# Antibody recognition of a molybdopterin synthase sulfur carrier subunit

A helical glutamate, followed directly by a leucine and a tyrosine, marked this site on the molybdopterin synthase sulfur carrier subunit from Rhabditina. The binder was an antibody Fv with heavy (HC) and light (LC) chains. All structures and outcomes here were computed predictions, and no affinity was measured.

Target: MATPVEIRVRFFGKARELMACEETRATIPNTMSYQELKNLIFHELYIDLESIESACILAVDHTYLSDHSTVSLRPYSEVAIIPPLSGG

Starting Fv: VH: EVQLVQSGPEVKKPGASIKVSCRASGYTSTSRRMTWVRQAPGQGLEWMGWIALRFGLTNSAQKFQGRVTMTTDTSTSTAYMEVRSLRSDDTAVYYCARRDSSKESSSPFQYWGQGTLVTVSS VL: DIVMTQSPLSLPVTLGQPASISCRSSRGSLSEDVISSLNWFQQRPGQSPRRLIHNVVPDKSGVPDRFSGSGSRTDFTLKISRVEAEDVGVYYCMQTVGQLATFGQGTKVEIK

Predicted starting complex, target first:
């Protein structure tokens, strides 16, 4: 069973506009698939971002994630939500 | 379509607790929030908080922290909201609300339950 | 903590005429971050509330074209271009910041 950890979630561009803030904290499981992380971010924790989900990419500790990644999070890992430049 | 059916009205004494249920039908995605809002008689809407249905993660207004517990039972597609140490000013209609995941809309307030009147009186 | 202040609290209206409701956020930032995530809700007598407008998000459905939102930073307005009898009810603004939200006090709209 994955252990909960507290992380920092940062919002850029359009995501920051939709959230009306630059950062939140969240406590989530420390290990999951990339798809599970996307579902948690866009469909549970930050649902105001759902409209831009398909255009966003996620980064963990400054590293972009791929479809086949297993995401491993440490206490206070940074999860960045990055919309495309044209979505701004 | 999603329907939210809440438990029936209740009368409670000060100091007691109340647990309001909200059962979702017609859609059962585990990637959804359930939001709770209350409305005292003749007063405006008051946002209470939400629960993330998949992992039971919660967030609530500072006013309710320590007194309100939100839980979920995924096997019955039911969310619960409990208020402890009830006072007369907790008398209100309590609403659950959530959104349909099949839409592009990002609002958690697409679908509302019918409301549950909780009356706190001695 | 955000305080949302609506004006007026009571609004008698005439059928067929325009009406508007103001909402001000007490958020301490003068940054652009306050511009987004403002919602408007309608509660008709005896009914559950429903969302009408997300001021900076275009996705809404089932809401008549006569409703529109505008505003910036801390000051927002809901407009009804031509009031109809079915518009009677209480209107609330709500701002979402991060994972938290706050409703305004409500504006009761009645036909004169």
């Amino acid at each position: 069973m994955a252990t909960p950890v507290e992380i920092r979630v940062r919002f850029f561009g359009k995501a920051r506009e939709l959230m009306a803030c630059e950062e939140t904290r969240a406590t989530i499981p420390n290990t999951m698939s990339y798809q599970e992380l996307k579902n948690l971010i866009f469909h549970e924790l930050y649902i105001d971002l759902e409209s831009i989900e398909s255009a966003c990419i996620l980064a963990v500790d400054h590293t972009y994630l791929s479809d086949h990644s297993t995401v491993s999070l440490r206490p206070y890992s940074e999860v960045a939500i990055i919309p495309p430049l044209s979505g701004g | 379509e999603v329907q939210l059916v809440q438990s029936g009205p209740e009368v409670k004494k000060p100091g007691a607790s109340i647990k309001v249920s909200c059962r979702a039908s017609g859609y059962t995605s585990t990637s959804r929030r359930m939001t709770w809002v209350r409305q005292a008689p003749g007063q405006g809407l008051e946002w209470m908080g939400w629960i993330a249905l998949r992992f039971g993660l919660t967030n609530s207004a500072q006013k309710f922290q320590g007194r309100v517990t939100m839980t979920t039972d995924t096997s019955t597609s039911t969310a619960y909201m409990e208020v402890r140490s009830l006072r007369s000013d907790d008398t209100a209609v309590y609403y659950c609300a959530r959104r349909d995941s099949s839409k592009e809309s990002s609002s958690p307030f697409q679908y509302w339950g019918q409301g549950t009147l909780v009356t706190v009186s001695s | 903590d955000i305080v949302m202040t609506q004006s007026p609290l009571s609004l008698p209206v005439t059928l067929g005429q325009p009406a508007s409701i103001s909402c001000r956020s007490s958020r301490g930032s003068l940054s652009e971050d306050v511009i987004s995530s403002l919602n408007w809700f309608q509660q008709r007598p005896g009914q559950s509330p429903r969302r009408l407008i997300h001021n900076v998000v275009p996705d809404k459905s089932g809401v008549p074209d006569r409703f529109s939102g505008s505003g910036s930073r801390t000051d927002f307005t809901l407009k009804i271009s031509r009031v109809e009898a079915e518009d009677v009810g209480v209107y609330y603004c709500m701002q979402t910041v991060g994972q938290l939200a706050t409703f305004g006090q409500g504006t009761k709209v009645e036909i004169k």

Numbering runs sequentially along each chain, following no antibody scheme, and residues without HC or LC belong to the target. Each step made swaps in the working design, the best one found up to then.

## Backbone contacts on either side of the site

LC D33Y/S36L rendered the binder less potent in prediction. In CDR-L1, LC D33 had rested against A20, and LC S36 had hydrogen-bonded to the backbone of E17. Leucine cannot make that side-chain bond, and tyrosine adds bulk, but the variant had no reliable pose in which to check either effect.

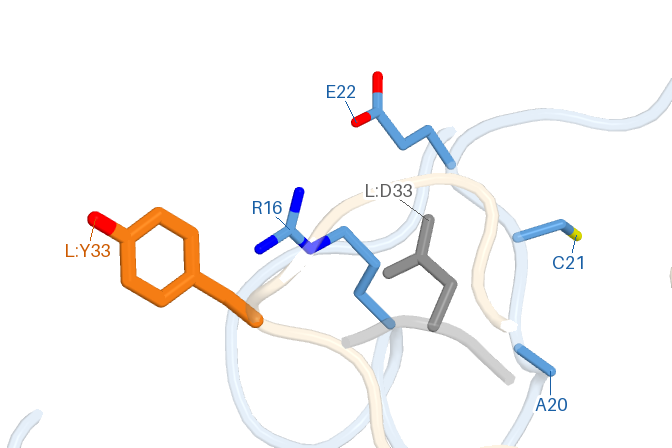
LC D33Y laid onto the earlier pose near R16, A20, C21 and E22, with the old side chain gray, the new one orange and target residues blue. Here and below, any dashes link polar atoms that lie close in one sampled model; the text counts only contacts that most of the models share.

Swapped into the working design, HC R33K/R54K impaired predicted binding. HC R33 had hydrogen-bonded to the backbones of E44 and L45 and lain against I47, while HC R54 had formed a salt bridge with E36 and contacted E44. The pose became uncertain despite the conserved charges, perhaps because lysine lacks arginine's fan of hydrogen-bond donors.

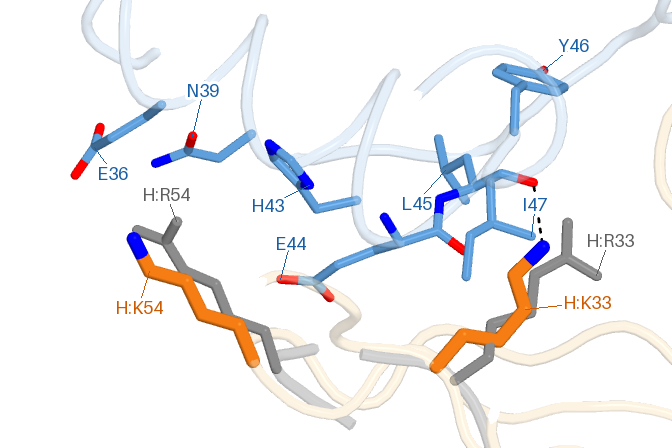
HC R33K/R54K with E36, N39 and the stretch from H43 to I47.

In silico, the LC D59L/G98N variant's affinity declined. LC D59 had held no steady contact, whereas LC G98 in CDR-L3 had made a backbone-to-backbone hydrogen bond with M19. A side chain might have crowded that close approach, although no dependable pose emerged.

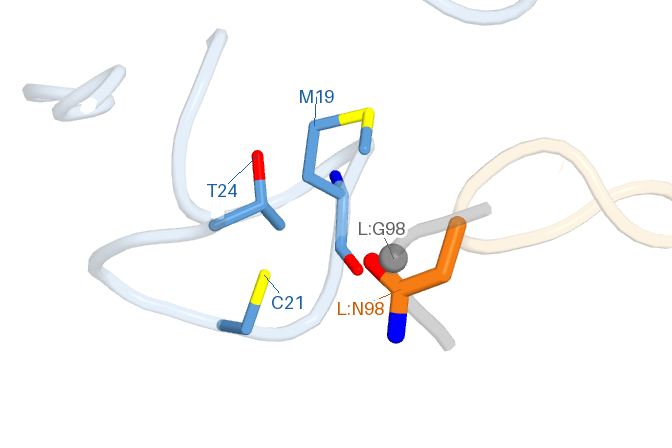
LC G98N beside M19, C21 and T24.

HC S31D/LC S37K left the binder's predicted potency about the same. HC S31 had grazed H43, and the aspartate found no lasting partner. The lysine exchanged faint contacts with L18 and A20 for a salt bridge to D48. As the pose shifted, LC G98 also bonded to D48, but the hydrogen bonds to E17, M19 and A20 were lost. Gains and losses apparently cancelled, and neither swap was kept.

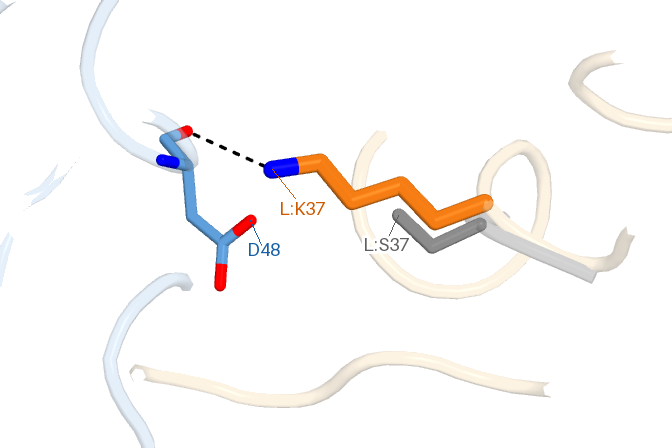
LC S37K and D48, with the old binder laid onto the new pose.

Introduced together, HC R33M/LC R27V weakened modelled binding. Both arginines had donated hydrogen bonds to target backbone, HC R33 at E44 and L45, and LC R27 at A20. Nonpolar side chains cannot do so, a plausible reason why this variant could not be placed with confidence.

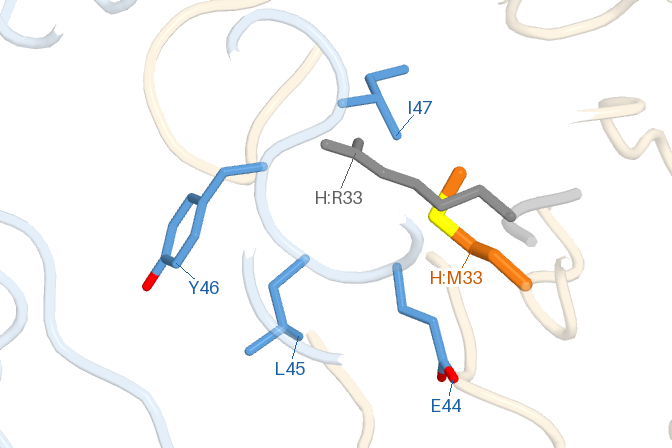
HC R33M beside E44, L45, Y46 and I47.

## E44 and the rim at A20

The computed affinity of HC R54T/LC E32K improved over the working design. In CDR-H2, the threonine gave up the E36 salt bridge but kept the backbone bond to E44 and added a side-chain bond. HC L53 also gained a backbone bond to E44, while LC S36 lost its bond to E17. LC position 32 had no steady contact before or after. A short hydroxyl side chain may have let the loop settle around the glutamate, though neither swap was tested alone. Both were carried forward.

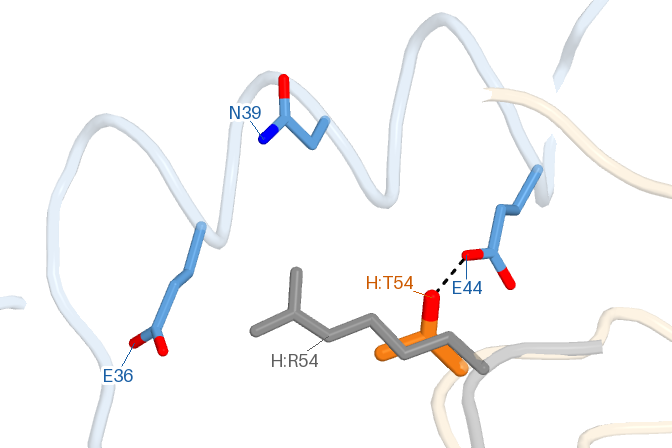
HC R54T with E36, N39 and E44.

LC R27I/I35P made the binder neither more nor less potent in the model, and was set aside. The bond from LC R27 to A20 and the contact of LC I35 with E17 both disappeared without replacement. These rim contacts therefore seemed dispensable.

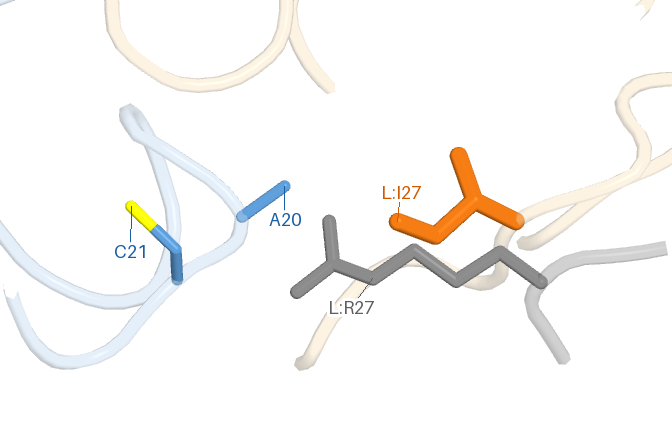
LC R27I near A20 and C21.

## The patch from L45 to I47

Placed in the working design, HC R99L/LC Q99Y reduced predicted binding. HC R99 in CDR-H3 had lain against I47, which the shorter leucine only brushed. LC Q99 had bonded to the L45 backbone and pressed against Y46, but the tyrosine met T24 instead. A new contact between HC L57 and I28 apparently did not make up for the looser hold on this patch.

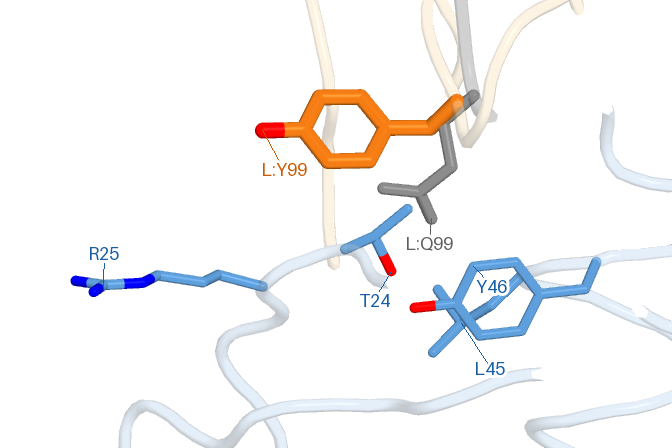
LC Q99Y among T24, R25, L45 and Y46.

In silico, the affinity of HC L57F/R99T fell far below that of the working design. HC L57 had covered L45, and HC R99 had reached I47. Phenylalanine may have been too bulky and threonine too short, but without a trustworthy pose the cause remained open.

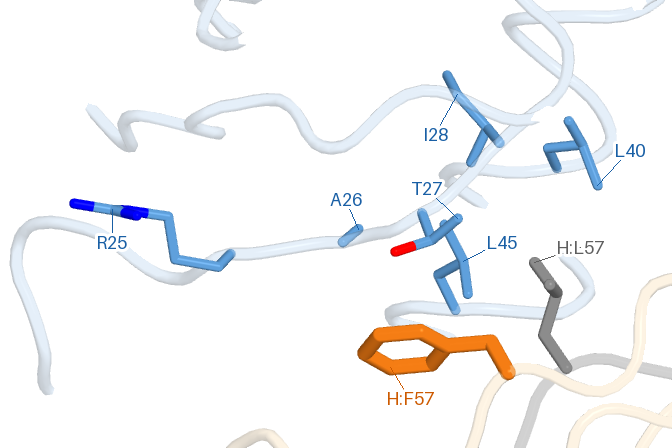
HC L57F with R25, A26, T27, I28, L40 and L45.

## The edges of the helices

HC L53W/LC R27G lowered the binder's predicted potency. The tryptophan retained the backbone bond to E44 and added no contact, while the glycine lost the bond to A20. Losing that bond had been tolerated before, so the contacts did not explain the decline.

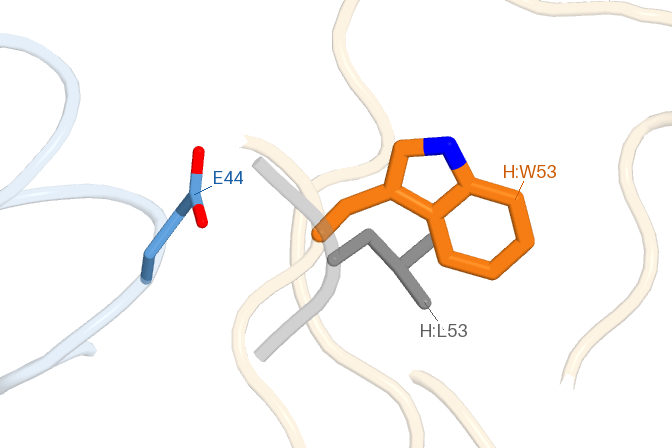
HC L53W next to E44.

Swapping in LC I35H/Q99M did not appreciably alter modelled binding. Histidine met E17 as isoleucine had. Methionine gave up the bond to the L45 backbone but lay against T24, L45 and Y46, while HC R32 reached H43 and HC L57 reached I28. Broader packing may have offset the missing bond. The working design stayed unchanged.

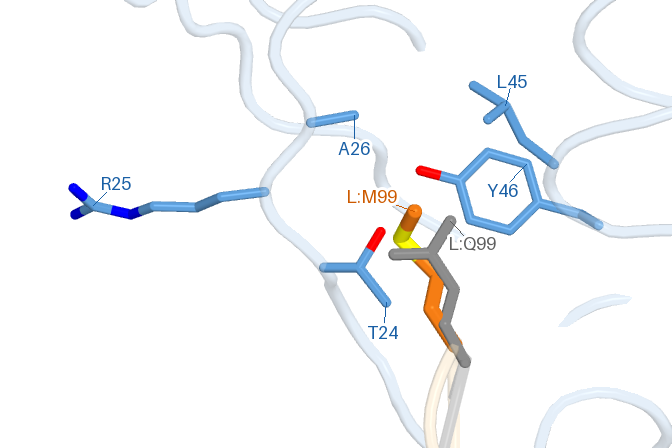
LC Q99M among T24, R25, A26, L45 and Y46.

Computed affinity declined for HC S31Y/LC I35N. The tyrosine leaned on H43, which serine had only skimmed, while the asparagine left E17 and faintly touched A20. Elsewhere, HC L57 lost L45, HC R99 lost I47, and LC Q99 lost its bond to the L45 backbone. The gain at the edge seemed to come at the center's expense.

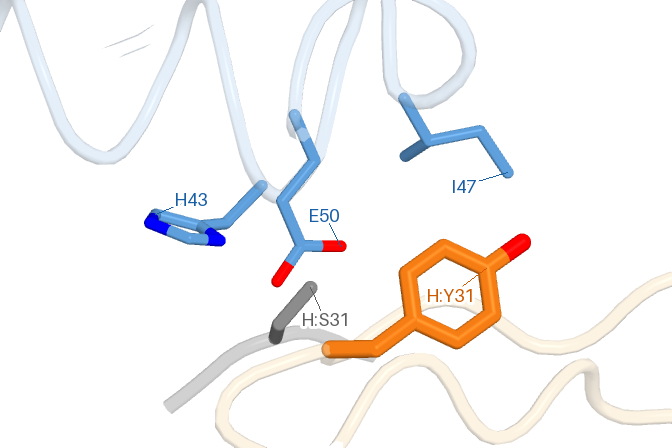
HC S31Y with H43, I47 and E50.

## The flanks at P29 and D48

HC F55Y/LC S31D rendered the binder more potent in prediction, and both swaps were kept. The tyrosine preserved the ring's contacts with P29 and L40 and also reached M1. LC position 31 had no steady partner in either form. The extra reach may have helped, but an indirect effect of the aspartate could not be excluded.

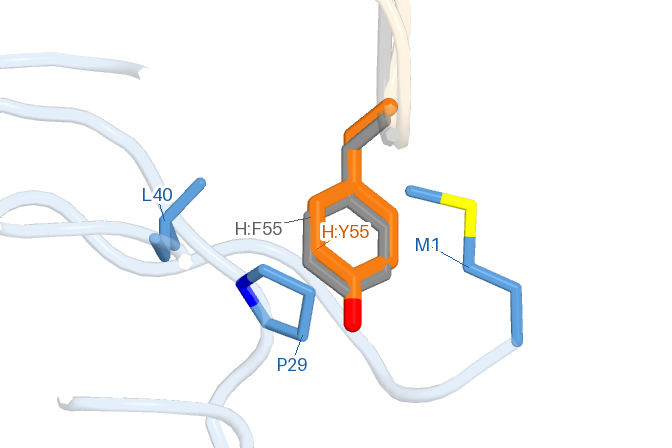
HC F55Y with M1, P29 and L40.

Swapped into this working design, HC R32G/LC S37N boosted predicted binding, and both were carried forward. HC R32 had bonded to H43 backbone-to-backbone and rested on E44, whereas the glycine bonded to E44 through its own backbone. LC S37 had bonded to the L18 backbone, but the asparagine lay against D48 and hydrogen-bonded to it, as suits an amide beside a carboxylate. HC L57 gained T27, and HC R99 lost a salt bridge with D48. Either swap, or both, could have supplied the benefit.

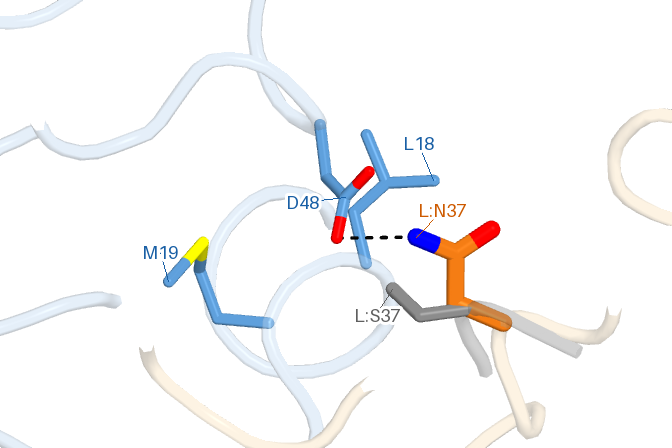
LC S37N with L18, M19 and D48.

In silico, the HC T54K/LC V34D variant's affinity dropped sharply, and the pair was discarded. HC T54 had held E44 by backbone and side chain, while LC V34 had just skirted E17 and A20. No credible pose remained. Lysine may have disrupted the fit around E44, or aspartate may have been repelled by E17.

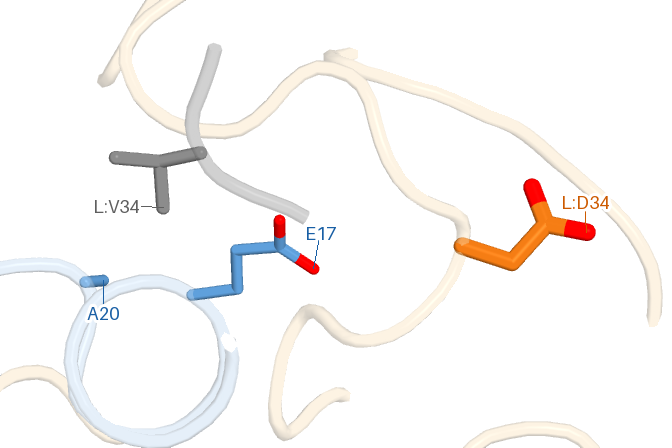
LC V34D laid onto the earlier pose near E17 and A20.

## The assembled interface

The best design overall combined HC R32G/R54T/F55Y with LC S31D/E32K/S37N. Its predicted binding was far better than that of the starting Fv, and its interface was modelled with moderate confidence.

Final Fv: VH: EVQLVQSGPEVKKPGASIKVSCRASGYTSTSGRMTWVRQAPGQGLEWMGWIALTYGLTNSAQKFQGRVTMTTDTSTSTAYMEVRSLRSDDTAVYYCARRDSSKESSSPFQYWGQGTLVTVSS VL: DIVMTQSPLSLPVTLGQPASISCRSSRGSLDKDVISNLNWFQQRPGQSPRRLIHNVVPDKSGVPDRFSGSGSRTDFTLKISRVEAEDVGVYYCMQTVGQLATFGQGTKVEIK

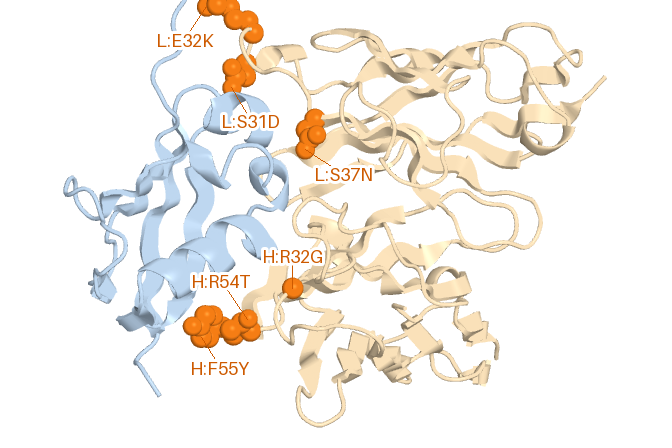
The final complex, with the target pale blue, the binder pale orange and side chains that differ from the start as orange spheres.

The predictions favored surrounding E44 with hydrogen bonds, from the backbone at HC positions 32, 53 and 54 and from the small hydroxyl side chain of HC T54. They favored arginine at HC 33 for the backbone of E44 and L45, nonpolar cover for L45 from HC W50 and L57, and tyrosine at HC 55 over P29 and L40. The long HC R99 ended up paired with E50. On the light chain, the favored design placed the LC N37 amide at D48, LC G98 against the M19 backbone, and LC Q99 at L45 and Y46, where methionine was also tolerated.

Because swaps came in pairs, the cautions were tentative. The predictions disfavored replacing HC R33, shortening HC R99, putting lysine at HC 54, and adding bulk that coincided with a looser hold on L45 to I47.